Scientist: The target is a bacterial DUF3168 domain-containing protein.

Target sequence: MIEKGLLTLLKTTLTPTASSIYAQLLPQDSTFPAITFSKVSGPREYCHAGQMYAEPRMQIDCWAKGYLEAKTLAENVRVALSGYTGTFDSKKVMACFLVNETDIYDPDTQLHRVILDFRFAIEE

Starting binder: LQELYDELSRLVRQAMGNYRALKALQREVARMIAEAKKKPRSRAMTNLIDMLNYRYNILDYLIEKEKERMREEAHQ

Structure prediction before any mutation:
């Protein structure tokens, strides 16, 4: 699963935040800064030579109580992932690039959230 | 950036299974990378270069798979 590989990469690369990286949703009583991530559906590519790869989009949210703190975490994620090649859960990652970055403040939780959308190319 | 990403995706899909078409598209992407690197570096330019490198790597993979297929057919 791409999710397992992404989790492992983020935990090993962002060690100050390693215990606060979660799939999908923030747990109640989360410590900050924190990272959540989810997979957005991406098109599959079949070639006539019989080899297939997918281009999934991963949404990675960087949460913090301070704006600059959230932006710093997001920059560290961007540095770790932009241009990444390697292996996620035994599948070759051919490439990865940042599609979009959006800053949101949630007044109900008083948290800053930086949303990063990454596109991966991964062998299936 | 999204428009170019979509156009390159379409072109890659059109070139699949055709070694010469894949090579030609990869050369064009390489030319785009070289042109982008001549310009002042900004976040927007970095994102463009990253997307072009992304596409280059996909083409590299497809070209190698096509070479493997062609060698196997010649051998068998």
């Amino acid at each position: 699963m791409i999710e397992k590989g992404l989790l492992t990469l983020l935990k090993t690369t962002l060690t100050p935040t390693a215990s606060s990286i979660y799939a999908q949703l923030l747990p109640q009583d989360s410590t900050f800064p924190a990272i959540t991530f989810s997979k957005v559906s991406g098109p599959r590519e079949y070639c006539h030579a019989g080899q297939m790869y997918a281009e999934p989009r991963m949404q990675i949210d960087c949460w913090a109580k301070g704006y600059l703190e959230a932006k710093t975490l997001a920059e560290n994620v961007r540095v770790a992932l932009s241009g990444y090649t390697g292996t996620f859960d035994s599948k070759k990652v051919m490439a990865c690039f940042l599609v979009n970055e959006t800053d949101i403040y949630d007044p109900d939780t008083q948290l800053h959230r930086v949303i990063l959308d990454f596109r991966f190319a991964i062998e299936e | 950036l999204q428009e170019l990403y979509d156009e390159l995706s379409r072109l890659v899909r059109q070139a699949m299974g055709n070694y010469r078409a894949l090579k030609a598209l990869q050369r064009e992407v390489a030319r785009m990378i070289a042109e982008a690197k001549k310009k002042p570096r900004s976040r927007a330019m970095t994102n463009l270069i990253d997307m072009l490198n992304y596409r280059y790597n996909i083409l590299d993979y497809l070209i190698e798979k096509e070479k493997e297929r062609m060698r196997e057919e010649a051998h068998q």

Colleague: Every structure here is computed, and each verdict on binding comes from a predicted score for the interface rather than a measurement.

Scientist: The first mutant carries M16L and Y54H. Binder M16, in a loop, rests against target C47 and Y53. Binder Y54, on helix 3, lies across target strand residues including A95, F97, R119 and A121, and hydrogen-bonds to E55 and the F120 backbone. What happens?

Colleague: It is far inferior by the score. H54 keeps the bond to target E55 but loses C96 and the F120 backbone bond, while L16 only grazes target Y46 and H48. The smaller, more polar ring probably fills this patch poorly, though either mutation could contribute.

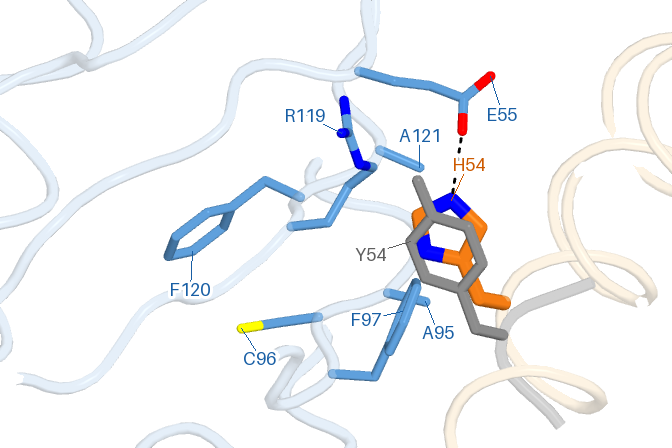
Y54H near target E55, F97 and F120, with the old side chain gray, the new one orange and target residues blue. In every panel, a dashed line is a polar contact in that particular model; some don't hold up in repeat predictions, and the text doesn't count them.

Scientist: What about S9V with R55Y? S9, on helix 1, has no stable contact, while R55, on helix 3, forms a salt bridge with target E55.

Colleague: The model makes this less likely to bind than the start. V9 finds no partner, Y55 just brushes target E55, and binder Y5 loses its hydrogen bond to that glutamate. A bulky ring may fit badly here, or valine may unsettle helix 1.

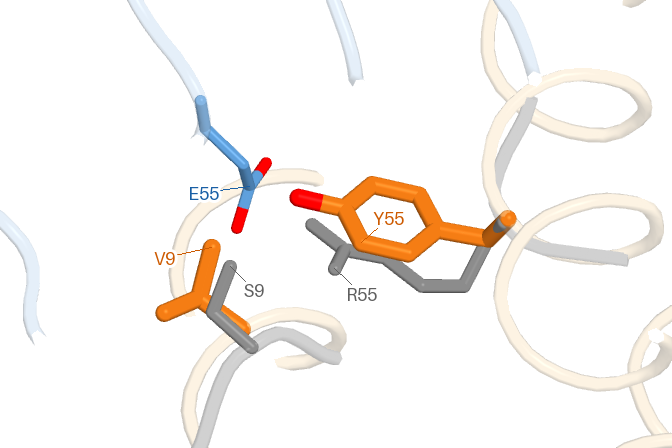
R55Y and S9V, shown with target E55.

Scientist: Take I58E and K65L, both on helix 3. I58 sits against target Y53 and A121, and K65 hardly reaches target E123.

Colleague: That mutant is far less likely to bind, by the model. It cannot be placed on the target with confidence, so its contacts are unknown. Burying a charge where isoleucine meets a hydrophobic surface is a plausible cause, but K65L may share the blame.

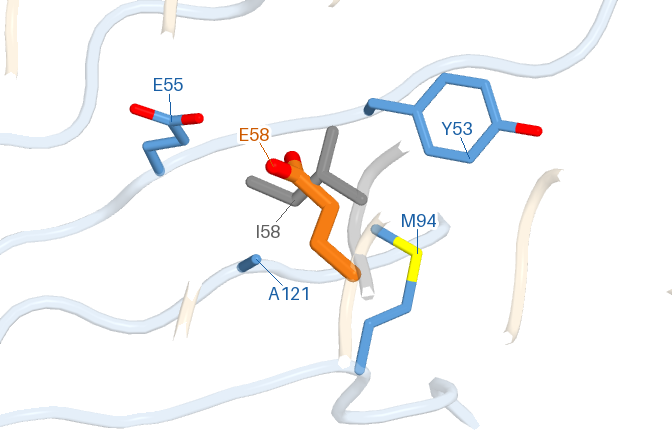
I58E, shown with target Y53, M94 and A121.

Scientist: And M16V with E66A? M16 touches target C47 and Y53, whereas E66, on helix 3, has no lasting partner.

Colleague: It is about level by the score, so the start remains the running best. Neither new residue holds a contact, which suggests that the methionine's packing is dispensable.

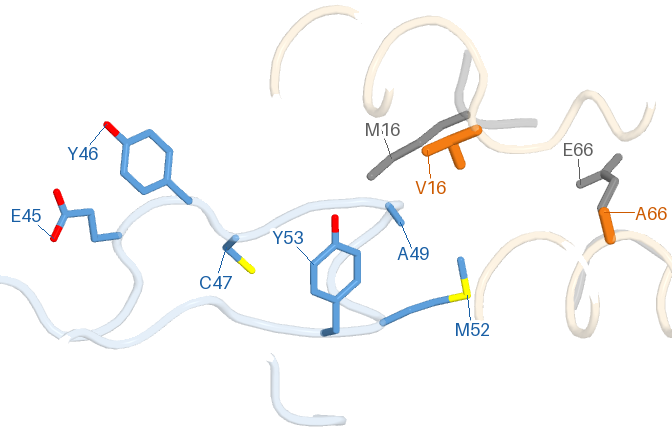
M16V and E66A, with target Y46, C47 and Y53.

Scientist: How do N57K and Y61Q fare? On helix 3, N57 hydrogen-bonds to the backbone of target M94. Y61 lies against target Y53, M94 and E123, and also hydrogen-bonds to E123.

Colleague: The pair is inferior by the score. K57 loses the backbone bond. Q61 keeps target M94 and bonds to K92, but gives up Y53 and E123, and binder Y54 loses its bond to target F120. The lost ring packing and backbone bonds probably outweigh the contacts gained nearby.

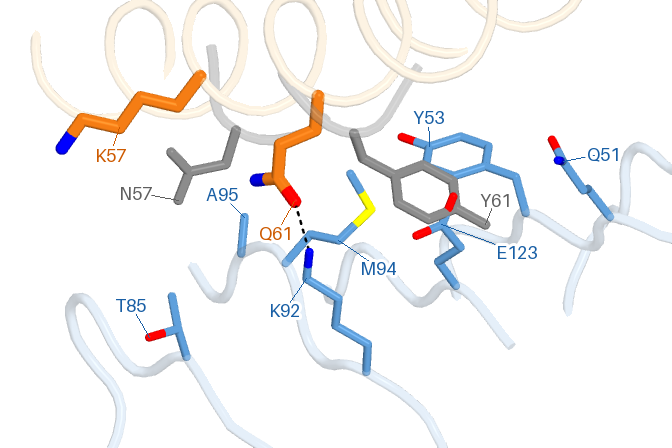
Y61Q and N57K among target Y53, K92, M94 and E123.

Scientist: Suppose that same Y61 becomes tryptophan. Y61W comes with Q14E, at a helix 1 position with no regular contact.

Colleague: By the model, it is about as likely to bind as the start, and neither mutation is kept. W61 retains the tyrosine's contacts and adds target C47 and Q51, while E14 stays unengaged. The larger ring seems to fit, but the added contacts bring no net gain in this pairing.

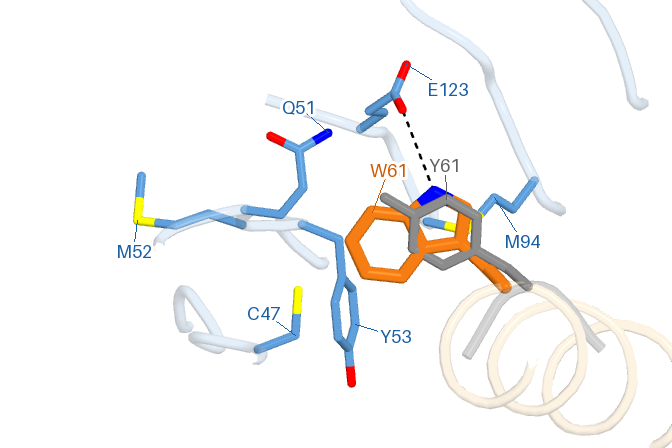
Y61W beside target C47, Q51, Y53 and E123.

Scientist: What about Y5R with Y54H? Y5, on helix 1, leans on target F97 and R119 and hydrogen-bonds to E55 and R119, all of which binder Y54 also touches.

Colleague: By the score, this is far inferior. R5 loses the tyrosine's contacts and puts a positive charge near target R119. H54 again lacks target C96 and the F120 backbone bond. Repulsion probably compounds the poorer packing, although the effects cannot be separated.

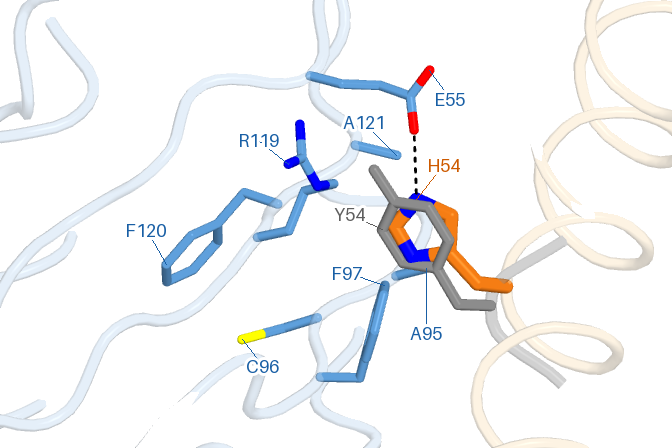
Y54H against target E55, F97, R119 and F120.

Scientist: Y54F removes just the hydroxyl that bonds to target E55 and F120. It comes with L62V, where the helix 3 leucine touches target Y53. Does that matter?

Colleague: The score is essentially unchanged, and the start stays. F54 keeps most of the packing without either hydrogen bond, and V62 meets target M52 and Y53. The six-membered ring appears to matter more than the hydroxyl, though new contacts from binder R13 and D50 may compensate.

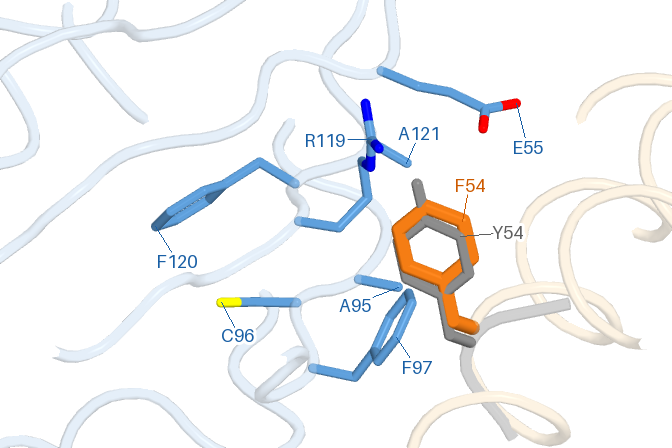
Y54F over target A95, F97, R119 and A121.

Scientist: Now L1M with Y61W. L1, at the binder's loose end, has no settled contact, while Y61 covers target Y53, M94 and E123.

Colleague: This mutant is superior by the score and becomes the running best, carrying both mutations forward. M1 reaches target F97, W61 adds target C47 to the tyrosine's contacts, and binder D50 gains a hydrogen bond to target S82. Since Y61W is neutral alongside Q14E, the methionine may help, but neither mutation is tested alone.

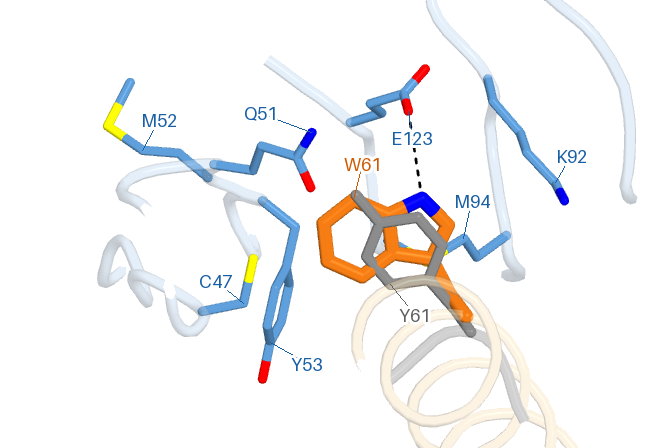
Y61W with target C47, Y53, M94 and E123.

Scientist: On that background, what do M51Q and Y54M do? M51, on helix 3, touches target F97, at the patch covered by binder Y54.

Colleague: They leave the design less likely to bind, by the model. Q51 still meets target F97, but M54 loses both hydrogen bonds and the packing against target E55, C96 and F120. Binder M1 and W61 also lose interactions. A flexible chain seems a poor substitute for a broad, flat ring.

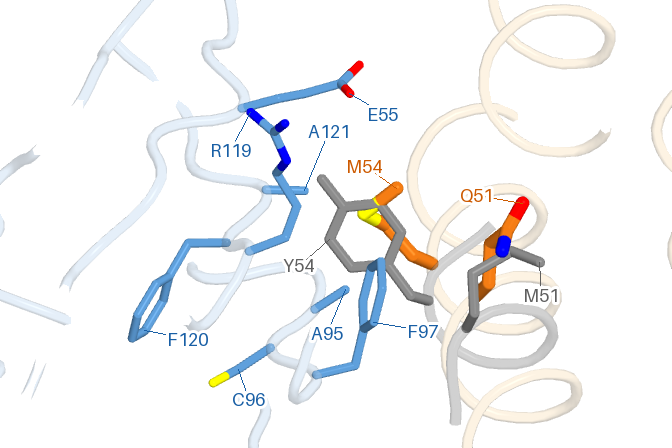
Y54M and M51Q near target E55, F97 and F120.

Scientist: And L48T with L52M? Neither helix 3 leucine steadily touches the target.

Colleague: That roughly ties the running best by the score and is not kept. Neither new side chain engages, which may explain the tolerance. The backbone of binder G17 gains a hydrogen bond to target H48, without evident benefit.

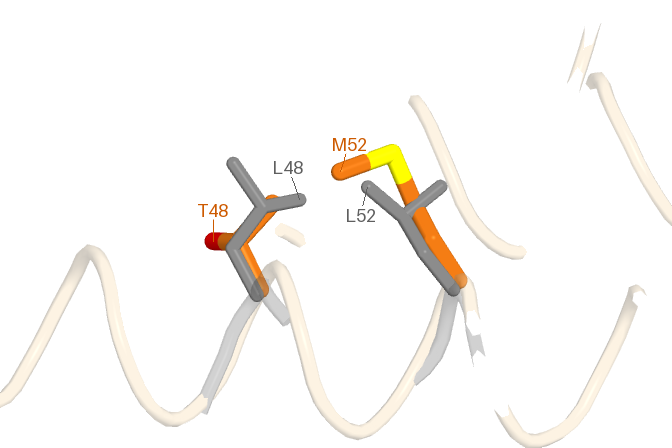
L48T and L52M, with no target residue near enough to draw.

Scientist: What of R13L and K65V? In the running best, R13 on helix 1 forms a salt bridge with target E45, and K65 lies along target C47 and Q51.

Colleague: The result is inferior by the score. L13 touches target Y46, and V65 meets target H48 and Q51. That packing may not repay the lost salt bridge, and valine is also a weaker helix former than lysine.

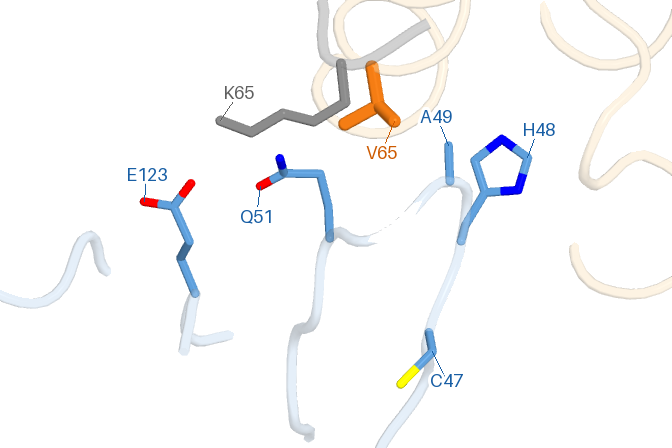
K65V beside target C47, H48 and Q51.

Scientist: Consider I58Q with K65Q. I58 contacts target Y53 and A121, and K65 still has target C47 and Q51.

Colleague: Binding is less likely, according to the model. Q58 keeps target A121 but loses Y53, and Q65 only skims target Q51. Binder M1, D50 and Y54 lose contacts too. Together with I58E, this suggests that position 58 prefers a hydrophobic side chain, although both mutants also replace K65.

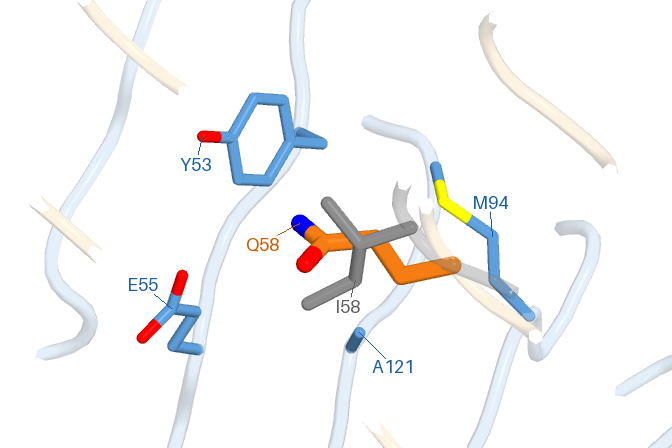
I58Q among target Y53, M94 and A121.

Scientist: How about D50N and K65G? D50, on helix 3, hydrogen-bonds to S82 in a target loop, and K65 has the same partners as before.

Colleague: By the score, it is inferior to the running best. N50 makes only glancing contact with target S82 and F97, as does G65 with target Q51. Asparagine may be a poorer partner for the serine, while glycine removes side-chain packing and may loosen the helix.

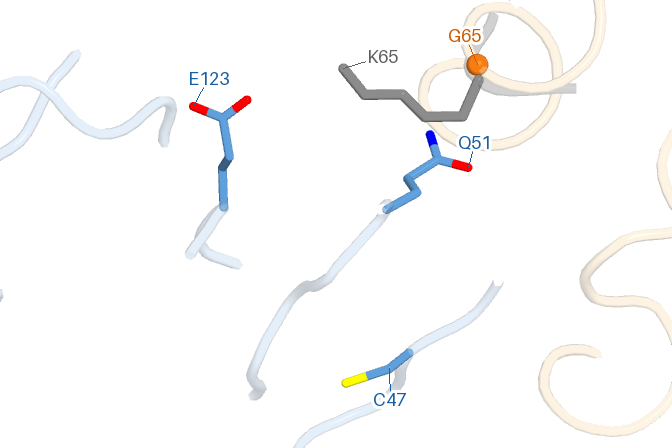
K65G near target C47, Q51 and E123.

Scientist: What happens with M16R and R55I? Here M16 rests on target E45 and Y53, and binder R55 has its salt bridge to target E55.

Colleague: The model rates this more likely to bind, so both mutations join the running best. R16 lies against target Y46, and binder D50 gains packing with target S82 and a bond to the G83 backbone. I55 has no stable contact, binder Y5 loses its bond to target E55, and binder W61 its packing with target E123. The salt bridge is apparently expendable, and the new contacts may outweigh these losses.

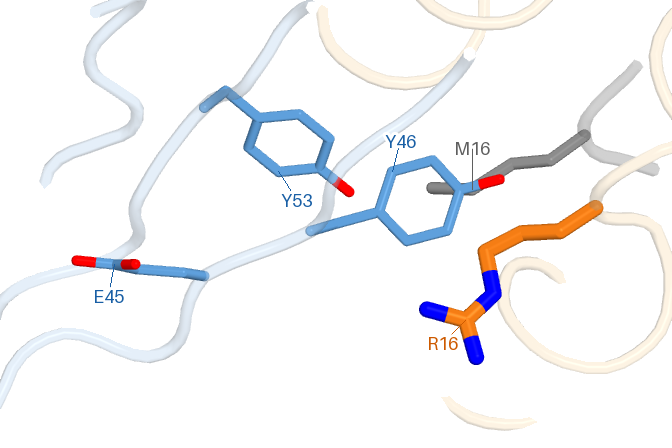
M16R with target E45, Y46 and Y53.

Scientist: And R16M with E72A? That replaces the arginine lying against target Y46, plus a helix 3 glutamate with no steady partner.

Colleague: It is inferior by the score, so R16 stays. M16 touches target Y46 and Y53, and binder Y5 regains its bond to target E55, but binder D50 loses its packing and its bond to target G83. Arginine may favor a better seating of the binder, though an effect of E72A cannot be excluded.

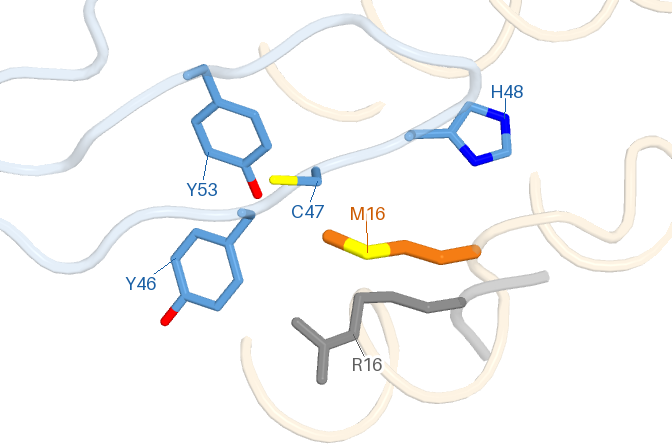
R16M beside target Y46, H48 and Y53.

Scientist: Which design is best overall?

Colleague: The one carrying L1M, M16R, R55I and Y61W. It is far superior to the start by the score, and its interface is predicted with confidence.

Its sequence: MQELYDELSRLVRQARGNYRALKALQREVARMIAEAKKKPRSRAMTNLIDMLNYIYNILDWLIEKEKERMREEAHQ

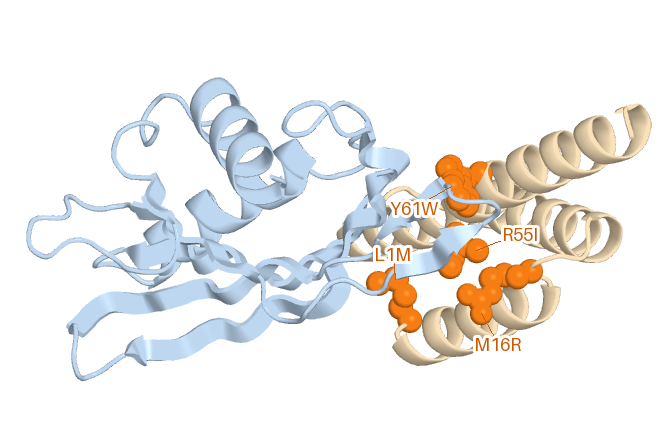
The whole final complex, with the target pale blue, the binder pale orange and side chains that differ from the start as orange spheres.

Scientist: So what does this target want from a binder?

Colleague: The predictions favor a helix 3 that lays hydrophobic side chains across the target's strands. That means tyrosine or phenylalanine at binder position 54, over target F97 and A121; isoleucine at 58, against target Y53; and a large aromatic at 61, by target Y53 and M94.

Around that core, the best model has hydrogen bonds from binder D50 to target S82 and G83, from N57 to target M94, and from K65 to target Q51. Binder Y5 and R16 rest on target F97 and Y46, respectively. Binder R43 forms salt bridges with target E75 and E101, though its importance is untested.

The predictions disfavor histidine or methionine at 54, polar residues at 58, glutamine at 61, a positive charge beside target R119, and replacing K65. Because the mutations come in pairs, each of these preferences is an inference.